Interviewer: The target is a TIGR03067 domain-containing protein from Planctomycetia, possibly just one domain of it: MADDESADTKDQTVQGTWVLQSAIAEGSTVLTKGAAEITLGKETYLTRMSGNVVDKGTYIENKNQKPWRMDLVSKQLDGKLQAIYKLEKGQLIVCYAIGKDTMRPKAFDAGRPGVVVITYKRK

The starting design is an antibody Fv, numbered sequentially along each chain: VH: QVQLVQSGAEVKKPGSSVKVSCKASGGTSSSYAISWVRQAPGQGLEWMGGIIMRSGTANYAQKFQGRVTITADESTSTAYMELSSLRSEDTAVYYCARAEYFPFIATILYWGRGTLVTVSS VL: DIQMTQSPSTLSASVGDRVTITCRASEGDIAYVAWYQQKPGKAPKLLIYKNSNLQSGVPSRFSGSRSGTEFTLTISSLQPDDFATYYCQQENILSGTFGGGTKVEIK

Backbone model:
Amino acid sequence: MADDESADTKDQTVQGTWVLQSAIAEGSTVLTKGAAEITLGKETYLTRMSGNVVDKGTYIENKNQKPWRMDLVSKQLDGKLQAIYKLEKGQLIVCYAIGKDTMRPKAFDAGRPGVVVITYKRK
Amino acid sequence: QVQLVQSGAEVKKPGSSVKVSCKASGGTSSSYAISWVRQAPGQGLEWMGGIIMRSGTANYAQKFQGRVTITADESTSTAYMELSSLRSEDTAVYYCARAEYFPFIATILYWGRGTLVTVSS
Amino acid sequence: DIQMTQSPSTLSASVGDRVTITCRASEGDIAYVAWYQQKPGKAPKLLIYKNSNLQSGVPSRFSGSRSGTEFTLTISSLQPDDFATYYCQQENILSGTFGGGTKVEIK
Repeated sequence: MADDESADTKDQTVQGTWVLQSAIAEGSTVLTKGAAEITLGKETYLTRMSGNVVDKGTYIENKNQKPWRMDLVSKQLDGKLQAIYKLEKGQLIVCYAIGKDTMRPKAFDAGRPGVVVITYKRK
Repeated sequence: QVQLVQSGAEVKKPGSSVKVSCKASGGTSSSYAISWVRQAPGQGLEWMGGIIMRSGTANYAQKFQGRVTITADESTSTAYMELSSLRSEDTAVYYCARAEYFPFIATILYWGRGTLVTVSS
Repeated sequence: DIQMTQSPSTLSASVGDRVTITCRASEGDIAYVAWYQQKPGKAPKLLIYKNSNLQSGVPSRFSGSRSGTEFTLTISSLQPDDFATYYCQQENILSGTFGGGTKVEIK
């Protein structure tokens, strides 16, 4: 049986269009399946709801630490989201703190006050 | 400090439309949403919809889908709510409210004074 | 749209009473609820946001909590200024529905 660990790491990309499956805060669903899409380009992103752009900006990944980090500079928020993310089972999972004075989360804990965990599936 | 100035009271006939404006001023950020909430005499608060000001993207309560249009002019910090095919039960005070927006979460912090719309034959 | 069922619709109480008002979401999960106070002829005023955060300037006798799909506003010791109508609201830009309101009246 071949070891699949290296191939997954090397070929994983966040680029593409992803459909929101859930957004969970404090253990409860904030958004229903299909409520939003995110399109990640090389250094840019767009978020759409019902076909309309609701946010756009740039992003930077850092895979030198676990969990992997993503910084999103949001035009809609006029600010930065300091996130952690992972790619698992065909899903993009992103976690960041809710609000302006936010520290990067250390874990994907949707029960923890003040964070949201968003699960996307490739379109 | 944030201020919300709404257009003045209106008297309308059944079958017509009304367009209410809401100008937001003050505050240090253009990253906010405007919600429209109405209250018929003696009744509770009813969310009609809201708009993300910078993107112009509106969302509507199911009850009003097809009759309400919410728009925004970010350059003047003004939101508009237009309700068509008016009926007597649309008589209400129409509030605009400014919400702190953080992706998909909206907390109303500031309310306008309201605009009375009376629909009568 | 998620319905917010607020109870009771009317509550008679005396100064000094502990008052509890609840809202329940009809379907799905919701994470955050805000609570508003409204007096006749006035726009609503924010009391509590994100379930339990007290807005600046609101007296500490007001508190909010969540248990499952049930959200609660509590006034620990009712004061004369607290006779008003109270509303809960889902804090969601896609669906910001309000509860039906609770009128708190003097007994």

How does it sit?

Designer: Heavy-chain CDR-H1 and CDR-H2 cover the target's strand around Val54 and loop around Gln76. CDR-H3 reaches hydrophobic target residues including Leu31, Met49 and Ile98, while light-chain CDR-L1 lies along the target's Ala25 to Val30 stretch. All structures and binding effects here are computed predictions, not measurements.

Interviewer: What does heavy-chain p.Ser55Leu, in CDR-H2, do?

Designer: The modelled interface improves greatly, and this candidate becomes the working design. Serine only grazed the target, whereas leucine nestles against its Val53, Val54, Lys56, Lys75 and Gln76. It probably fills a gap lined by valines and the nonpolar stems of longer side chains.

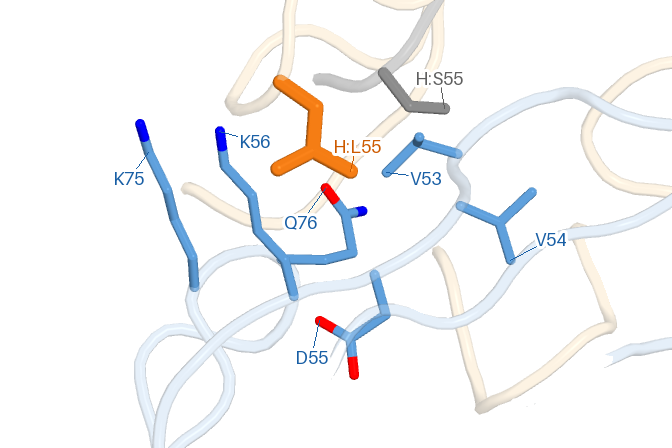
Heavy-chain p.Ser55Leu near target Val54, Lys56 and Gln76, with the old side chain gray, the new one orange and target residues blue. Each close-up shows one of several predicted models, with close polar atoms joined by dashes; a bond that most other predictions lack is treated as absent in the text.

Interviewer: And heavy-chain p.Ser30His and p.Thr57Val with light-chain p.Ile93Ala?

Designer: That candidate is predicted to bind far worse. Heavy-chain Val57 loses threonine's hydrogen bond to the target's Val53 backbone, and light-chain Ala93 gives up isoleucine's contact with target Val54. Heavy-chain position 30 still only skims target Asp78. Either loss could matter.

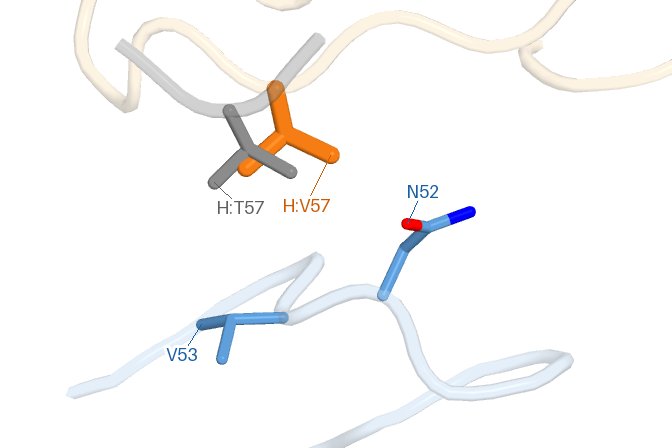
Heavy-chain p.Thr57Val beside target Asn52 and Val53.

Interviewer: How about light-chain p.Asp29Leu, in CDR-L1?

Designer: It is expected to be a stronger binder, and is carried forward. Aspartate hydrogen-bonded to target Thr32. Leucine bonds to that residue backbone to backbone and also rests against target Ala35, plausibly adding nonpolar contact while keeping a polar anchor.

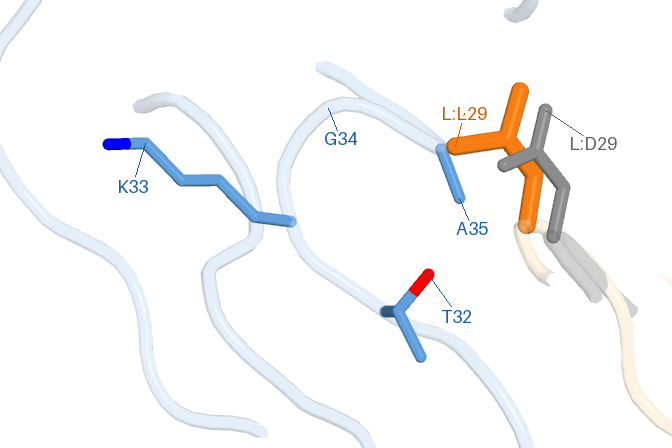
Light-chain p.Asp29Leu beside target Thr32 and Ala35.

Interviewer: What about heavy-chain p.Arg54Leu, p.Leu55Ser and p.Leu109Asp together?

Designer: The modelled interface deteriorates sharply. Heavy-chain Leu54 loses arginine's salt bridge to target Asp78 and hydrogen bond to the Lys75 backbone. Heavy-chain Ser55 trades leucine's broad packing for a hydrogen bond to target Gln76, and position 109 makes no lasting contact either way. The CDR-H2 losses seem the likelier cause.

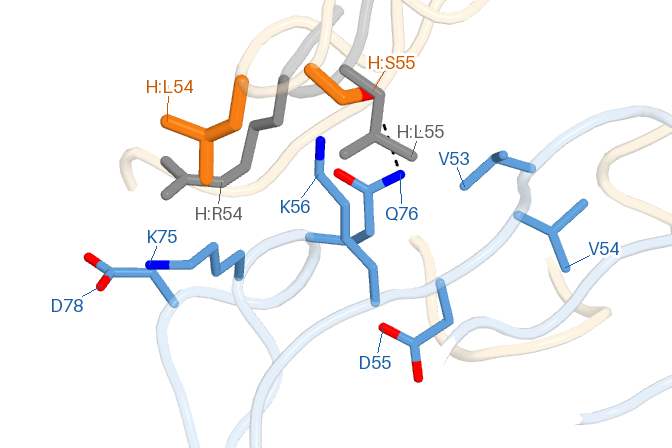
Heavy-chain p.Leu55Ser and p.Arg54Leu near target Val54, Lys75, Gln76 and Asp78.

Interviewer: And heavy-chain p.Phe104Leu with light-chain p.Ile30Phe and p.Leu94Phe?

Designer: Predicted binding is worse. In CDR-H3, Phe104 spanned the target's Leu20, Leu31, Ala36, Met49 and Ile118; leucine reaches only Leu31 and Met49. Light-chain Phe30 loses target Met49, CDR-L1's backbone bonds to target Thr32 disappear, and light-chain Phe94 keeps leucine's partners. An underfilled hydrophobic patch may contribute, but no mutation is isolated.

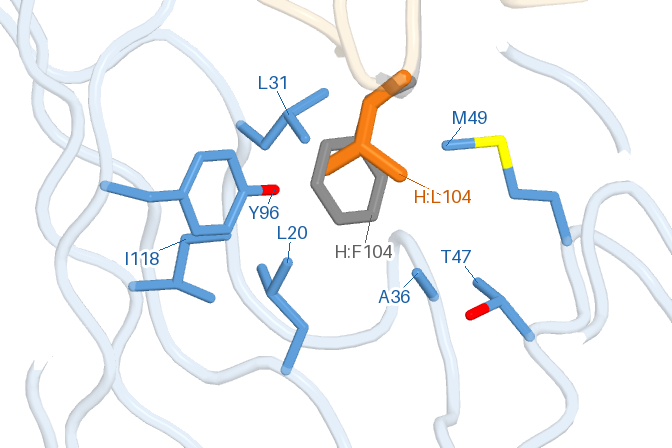
Heavy-chain p.Phe104Leu among target Leu20, Leu31, Ala36, Met49 and Ile118.

Interviewer: What of heavy-chain p.Arg54Asn and p.Tyr101Ile with light-chain p.Ala31Asn?

Designer: This candidate is predicted to bind better and becomes the working design. Heavy-chain Asn54 gives up the salt bridge but hydrogen-bonds to the target backbone at Gln76 as well as Lys75. Heavy-chain Ile101 keeps target Gln76 and loses Leu77, while light-chain Asn31 meets target Val30 as alanine did. Light-chain Ile93 also gains target Met49 and Gln76. The credit belongs to the set.

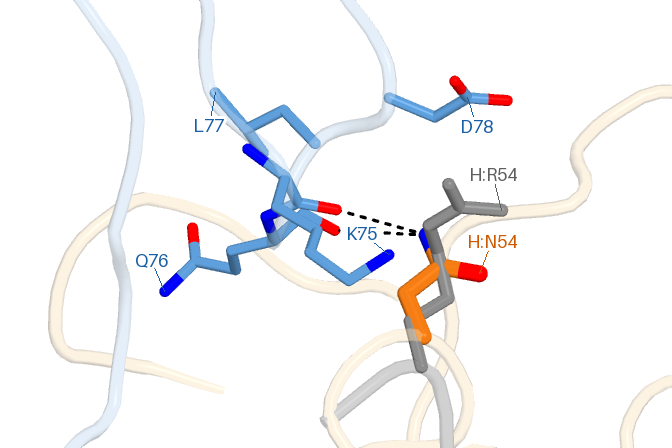
Heavy-chain p.Arg54Asn beside target Lys75, Gln76 and Asp78.

Interviewer: What happens with light-chain p.Tyr32Gly?

Designer: It is expected to be a much weaker binder. Tyrosine leaned on target Val30, and with glycine the antibody cannot be placed reliably. Removing the ring may both cost packing and loosen CDR-L1.

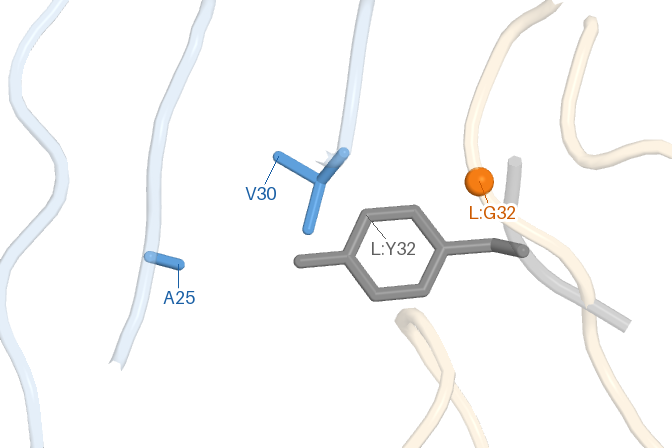
Light-chain p.Tyr32Gly near target Ala25 and Val30.

Interviewer: And heavy-chain p.Ile52Met, in CDR-H2?

Designer: Predicted binding is about the same, so isoleucine stays. Methionine keeps target Val54 and adds Gln76, but heavy-chain Thr57 loses its bond to the target backbone and light-chain Ile93 loses Gln76. Gains and losses may cancel.

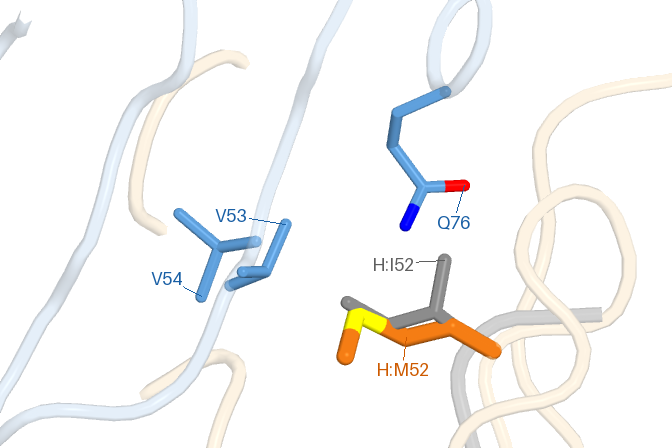
Heavy-chain p.Ile52Met beside target Val54 and Gln76.

Interviewer: How does heavy-chain p.Ser30Val, in CDR-H1, fare?

Designer: The modelled interface deteriorates severely, leaving no dependable binding arrangement. In the working design, serine hydrogen-bonds to target Asp78. Valine's side chain cannot, and a nonpolar group probably suits that carboxylate poorly.

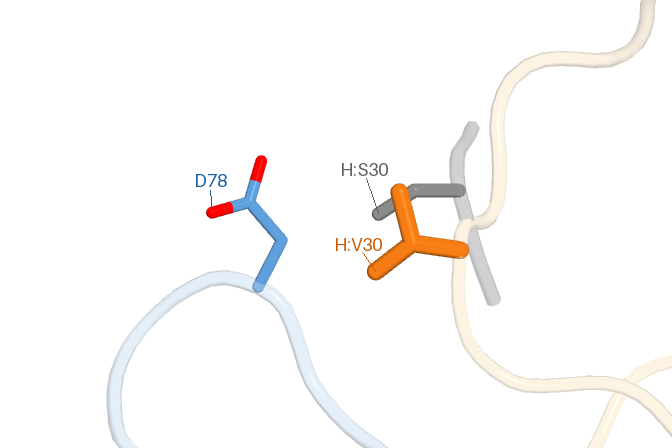
Heavy-chain p.Ser30Val beside target Asp78.

Interviewer: What about heavy-chain p.Asn54Phe, p.Ile101Val and p.Pro103Phe together?

Designer: The candidate is predicted to bind much worse. Heavy-chain Phe54 touches target Asp78 but forfeits asparagine's bonds to the target backbone. In CDR-H3, Val101 retains target Gln76, while Phe103 gains a backbone bond to Gln76 and keeps Tyr96 but loses proline's contacts with Leu77 and Ile98. Losing proline may also reshape the loop, though the causes cannot be separated.

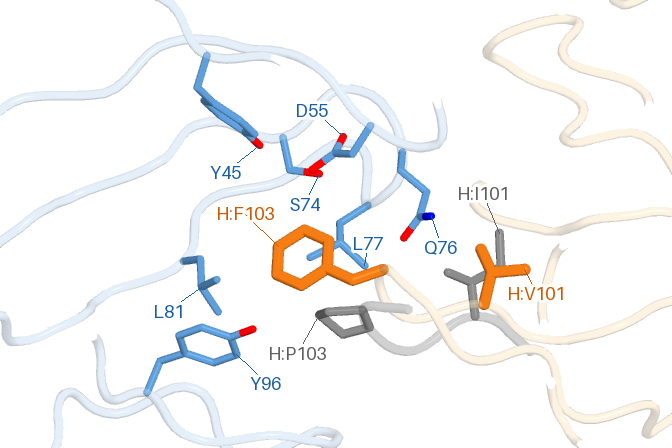
Heavy-chain p.Pro103Phe and p.Ile101Val near target Gln76, Leu77 and Tyr96.

Interviewer: And heavy-chain p.Leu55Tyr?

Designer: A far weaker binder is expected. Tyrosine keeps the target's Lys56 and Lys75 but lets go of Val54 and Gln76. Nearby, heavy-chain Ile52 loses target Val54 and heavy-chain Thr57 its hydrogen bond, suggesting that the ring displaces CDR-H2.

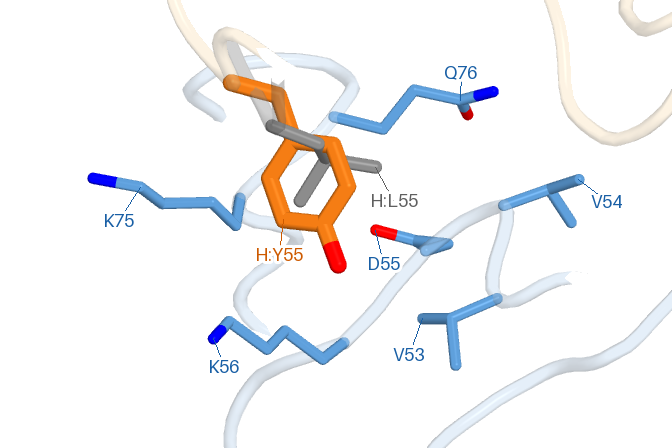
Heavy-chain p.Leu55Tyr near target Val54, Lys56, Lys75 and Gln76.

Interviewer: What does heavy-chain p.Leu55Phe do?

Designer: The modelled interface deteriorates, though less than with tyrosine. Phenylalanine adds the target's Val53 and Asp55 and loses Gln76, while heavy-chain Ile52 and Thr57 suffer the same losses. Touching more residues apparently does not repay disturbing the neighbours.

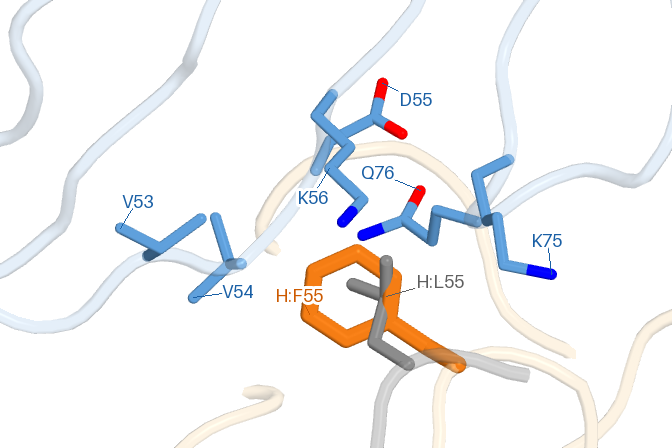
Heavy-chain p.Leu55Phe near target Val53, Val54, Asp55, Lys56 and Lys75.

Interviewer: How about light-chain p.Leu94Trp, in CDR-L3?

Designer: It is predicted to bind worse. Tryptophan keeps the target's Asn52 and Val54 and adds Met49. However, heavy-chain Thr57 loses its hydrogen bond, and heavy-chain Pro103 and Phe104 lose target Ile98 and Ile118, respectively. The bulk may unsettle the heavy chain's fit.

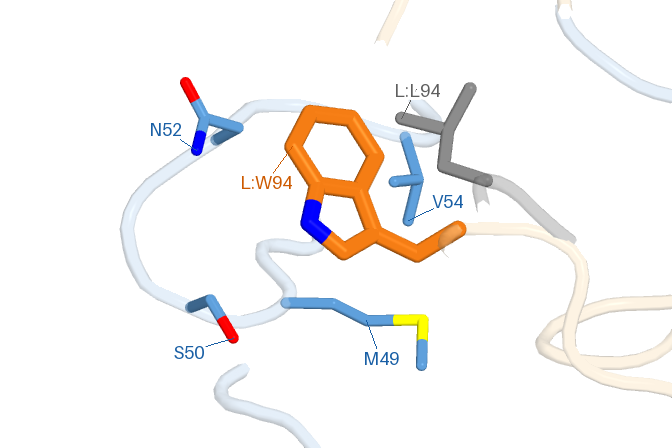
Light-chain p.Leu94Trp beside target Met49, Asn52 and Val54.

Interviewer: And heavy-chain p.Ser31Trp and p.Phe104Arg with light-chain p.Leu29Arg?

Designer: Predicted binding is far worse, and no trustworthy complex emerges. Heavy-chain Ser31 had hydrogen-bonded to the target's Gln76 backbone and touched Leu77, while heavy-chain Phe104 and light-chain Leu29 met nonpolar surfaces. Crowding the first site or putting charge on the others could each be responsible.

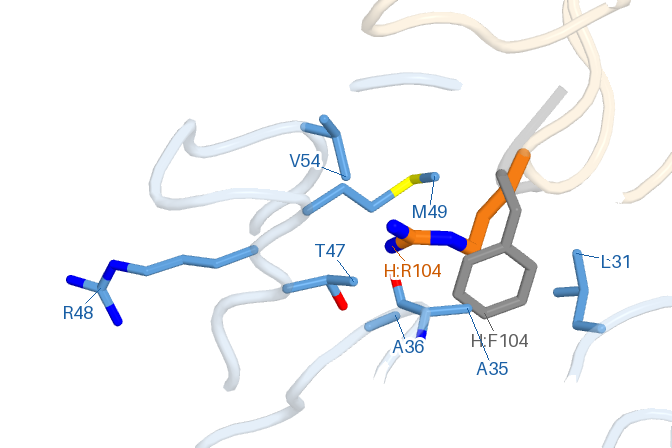
Heavy-chain p.Phe104Arg, laid onto the earlier design's pose, near target Leu31, Ala36 and Met49.

Interviewer: What of heavy-chain p.Thr57Leu with light-chain p.Asn31Ser and p.Asn92Gly?

Designer: This is expected to be a much weaker binder, with its placement uncertain. Leucine lacks the hydroxyl that lets heavy-chain Thr57 bond to the target's Val53 backbone. Light-chain Asn31 had paired with the target's Val30 backbone, and light-chain Asn92 only brushed target Met49. The hydroxyl is a suspect, but altered light-chain loops could also explain it.

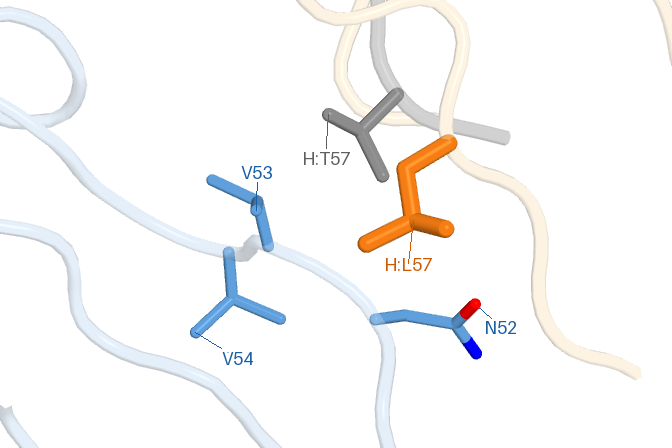
Heavy-chain p.Thr57Leu near target Asn52, Val53 and Val54.

Interviewer: And heavy-chain p.Ser30Arg?

Designer: The modelled interface is about as good as before, so serine stays. Arginine replaces the hydrogen bond to target Asp78 with a salt bridge, while some packing shifts elsewhere. Given the valine result, a polar partner for Asp78 seems to matter more than charge.

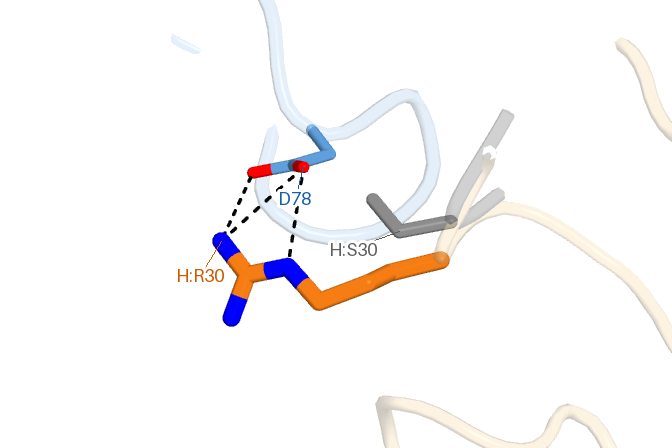
Heavy-chain p.Ser30Arg beside target Asp78.

Interviewer: What does heavy-chain p.Leu55Ser do alone?

Designer: It is predicted to bind far worse. Leucine's packing against the target's Val54, Lys56, Lys75 and Gln76 dwindles to a faint touch on Gln76. The antibody shifts, heavy-chain Ile52 loses target Val54, and heavy-chain Asn54 and Thr57 lose bonds to the target backbone. Leucine appears to seat the whole loop.

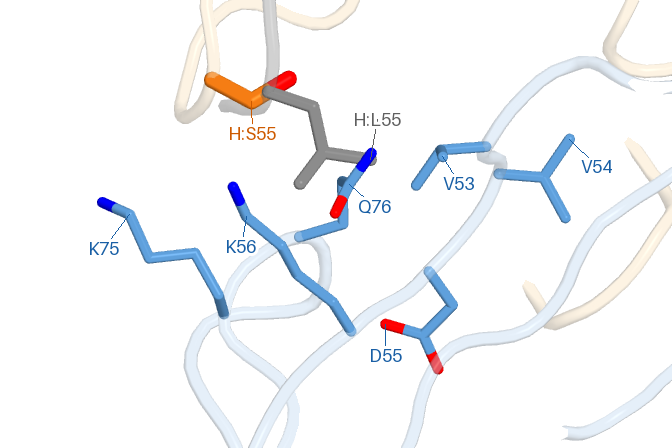
Heavy-chain p.Leu55Ser near target Val54, Lys56, Lys75 and Gln76.

Interviewer: Which design comes out best?

Designer: The one carrying heavy-chain p.Arg54Asn, p.Ser55Leu and p.Tyr101Ile with light-chain p.Asp29Leu and p.Ala31Asn. It is predicted to bind far better than the starting design, through a confidently modelled interface: VH: QVQLVQSGAEVKKPGSSVKVSCKASGGTSSSYAISWVRQAPGQGLEWMGGIIMNLGTANYAQKFQGRVTITADESTSTAYMELSSLRSEDTAVYYCARAEIFPFIATILYWGRGTLVTVSS VL: DIQMTQSPSTLSASVGDRVTITCRASEGLINYVAWYQQKPGKAPKLLIYKNSNLQSGVPSRFSGSRSGTEFTLTISSLQPDDFATYYCQQENILSGTFGGGTKVEIK

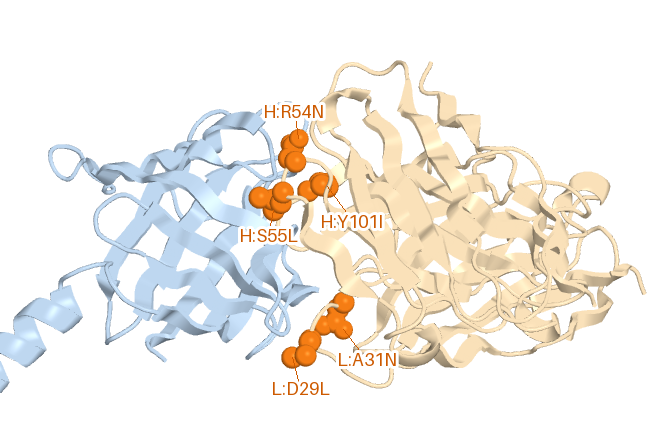
The whole final complex, with the target pale blue, the binder pale orange and side chains that differ from the start as orange spheres.

Interviewer: So what does this target want from a binder?

Designer: The predictions favor leucine at heavy-chain 55, between the target's Val54 strand and Gln76 loop, over both serine and aromatic rings. They also favor a side chain at heavy-chain 30 that can bond to target Asp78, nonpolar leucine at light-chain 29 beside target Ala35, and tyrosine at light-chain 32 against target Val30.

Less certainly, since these changed only in combinations, they favor heavy-chain Ser31, Asn54 and Thr57 for hydrogen bonds to the target backbone, and heavy-chain Pro103 and Phe104 for covering its hydrophobic surface. They argue against replacing those hydrogen-bonding residues with nonpolar ones, and against bulk, such as tryptophan at light-chain 94, that gains a contact at its neighbours' expense.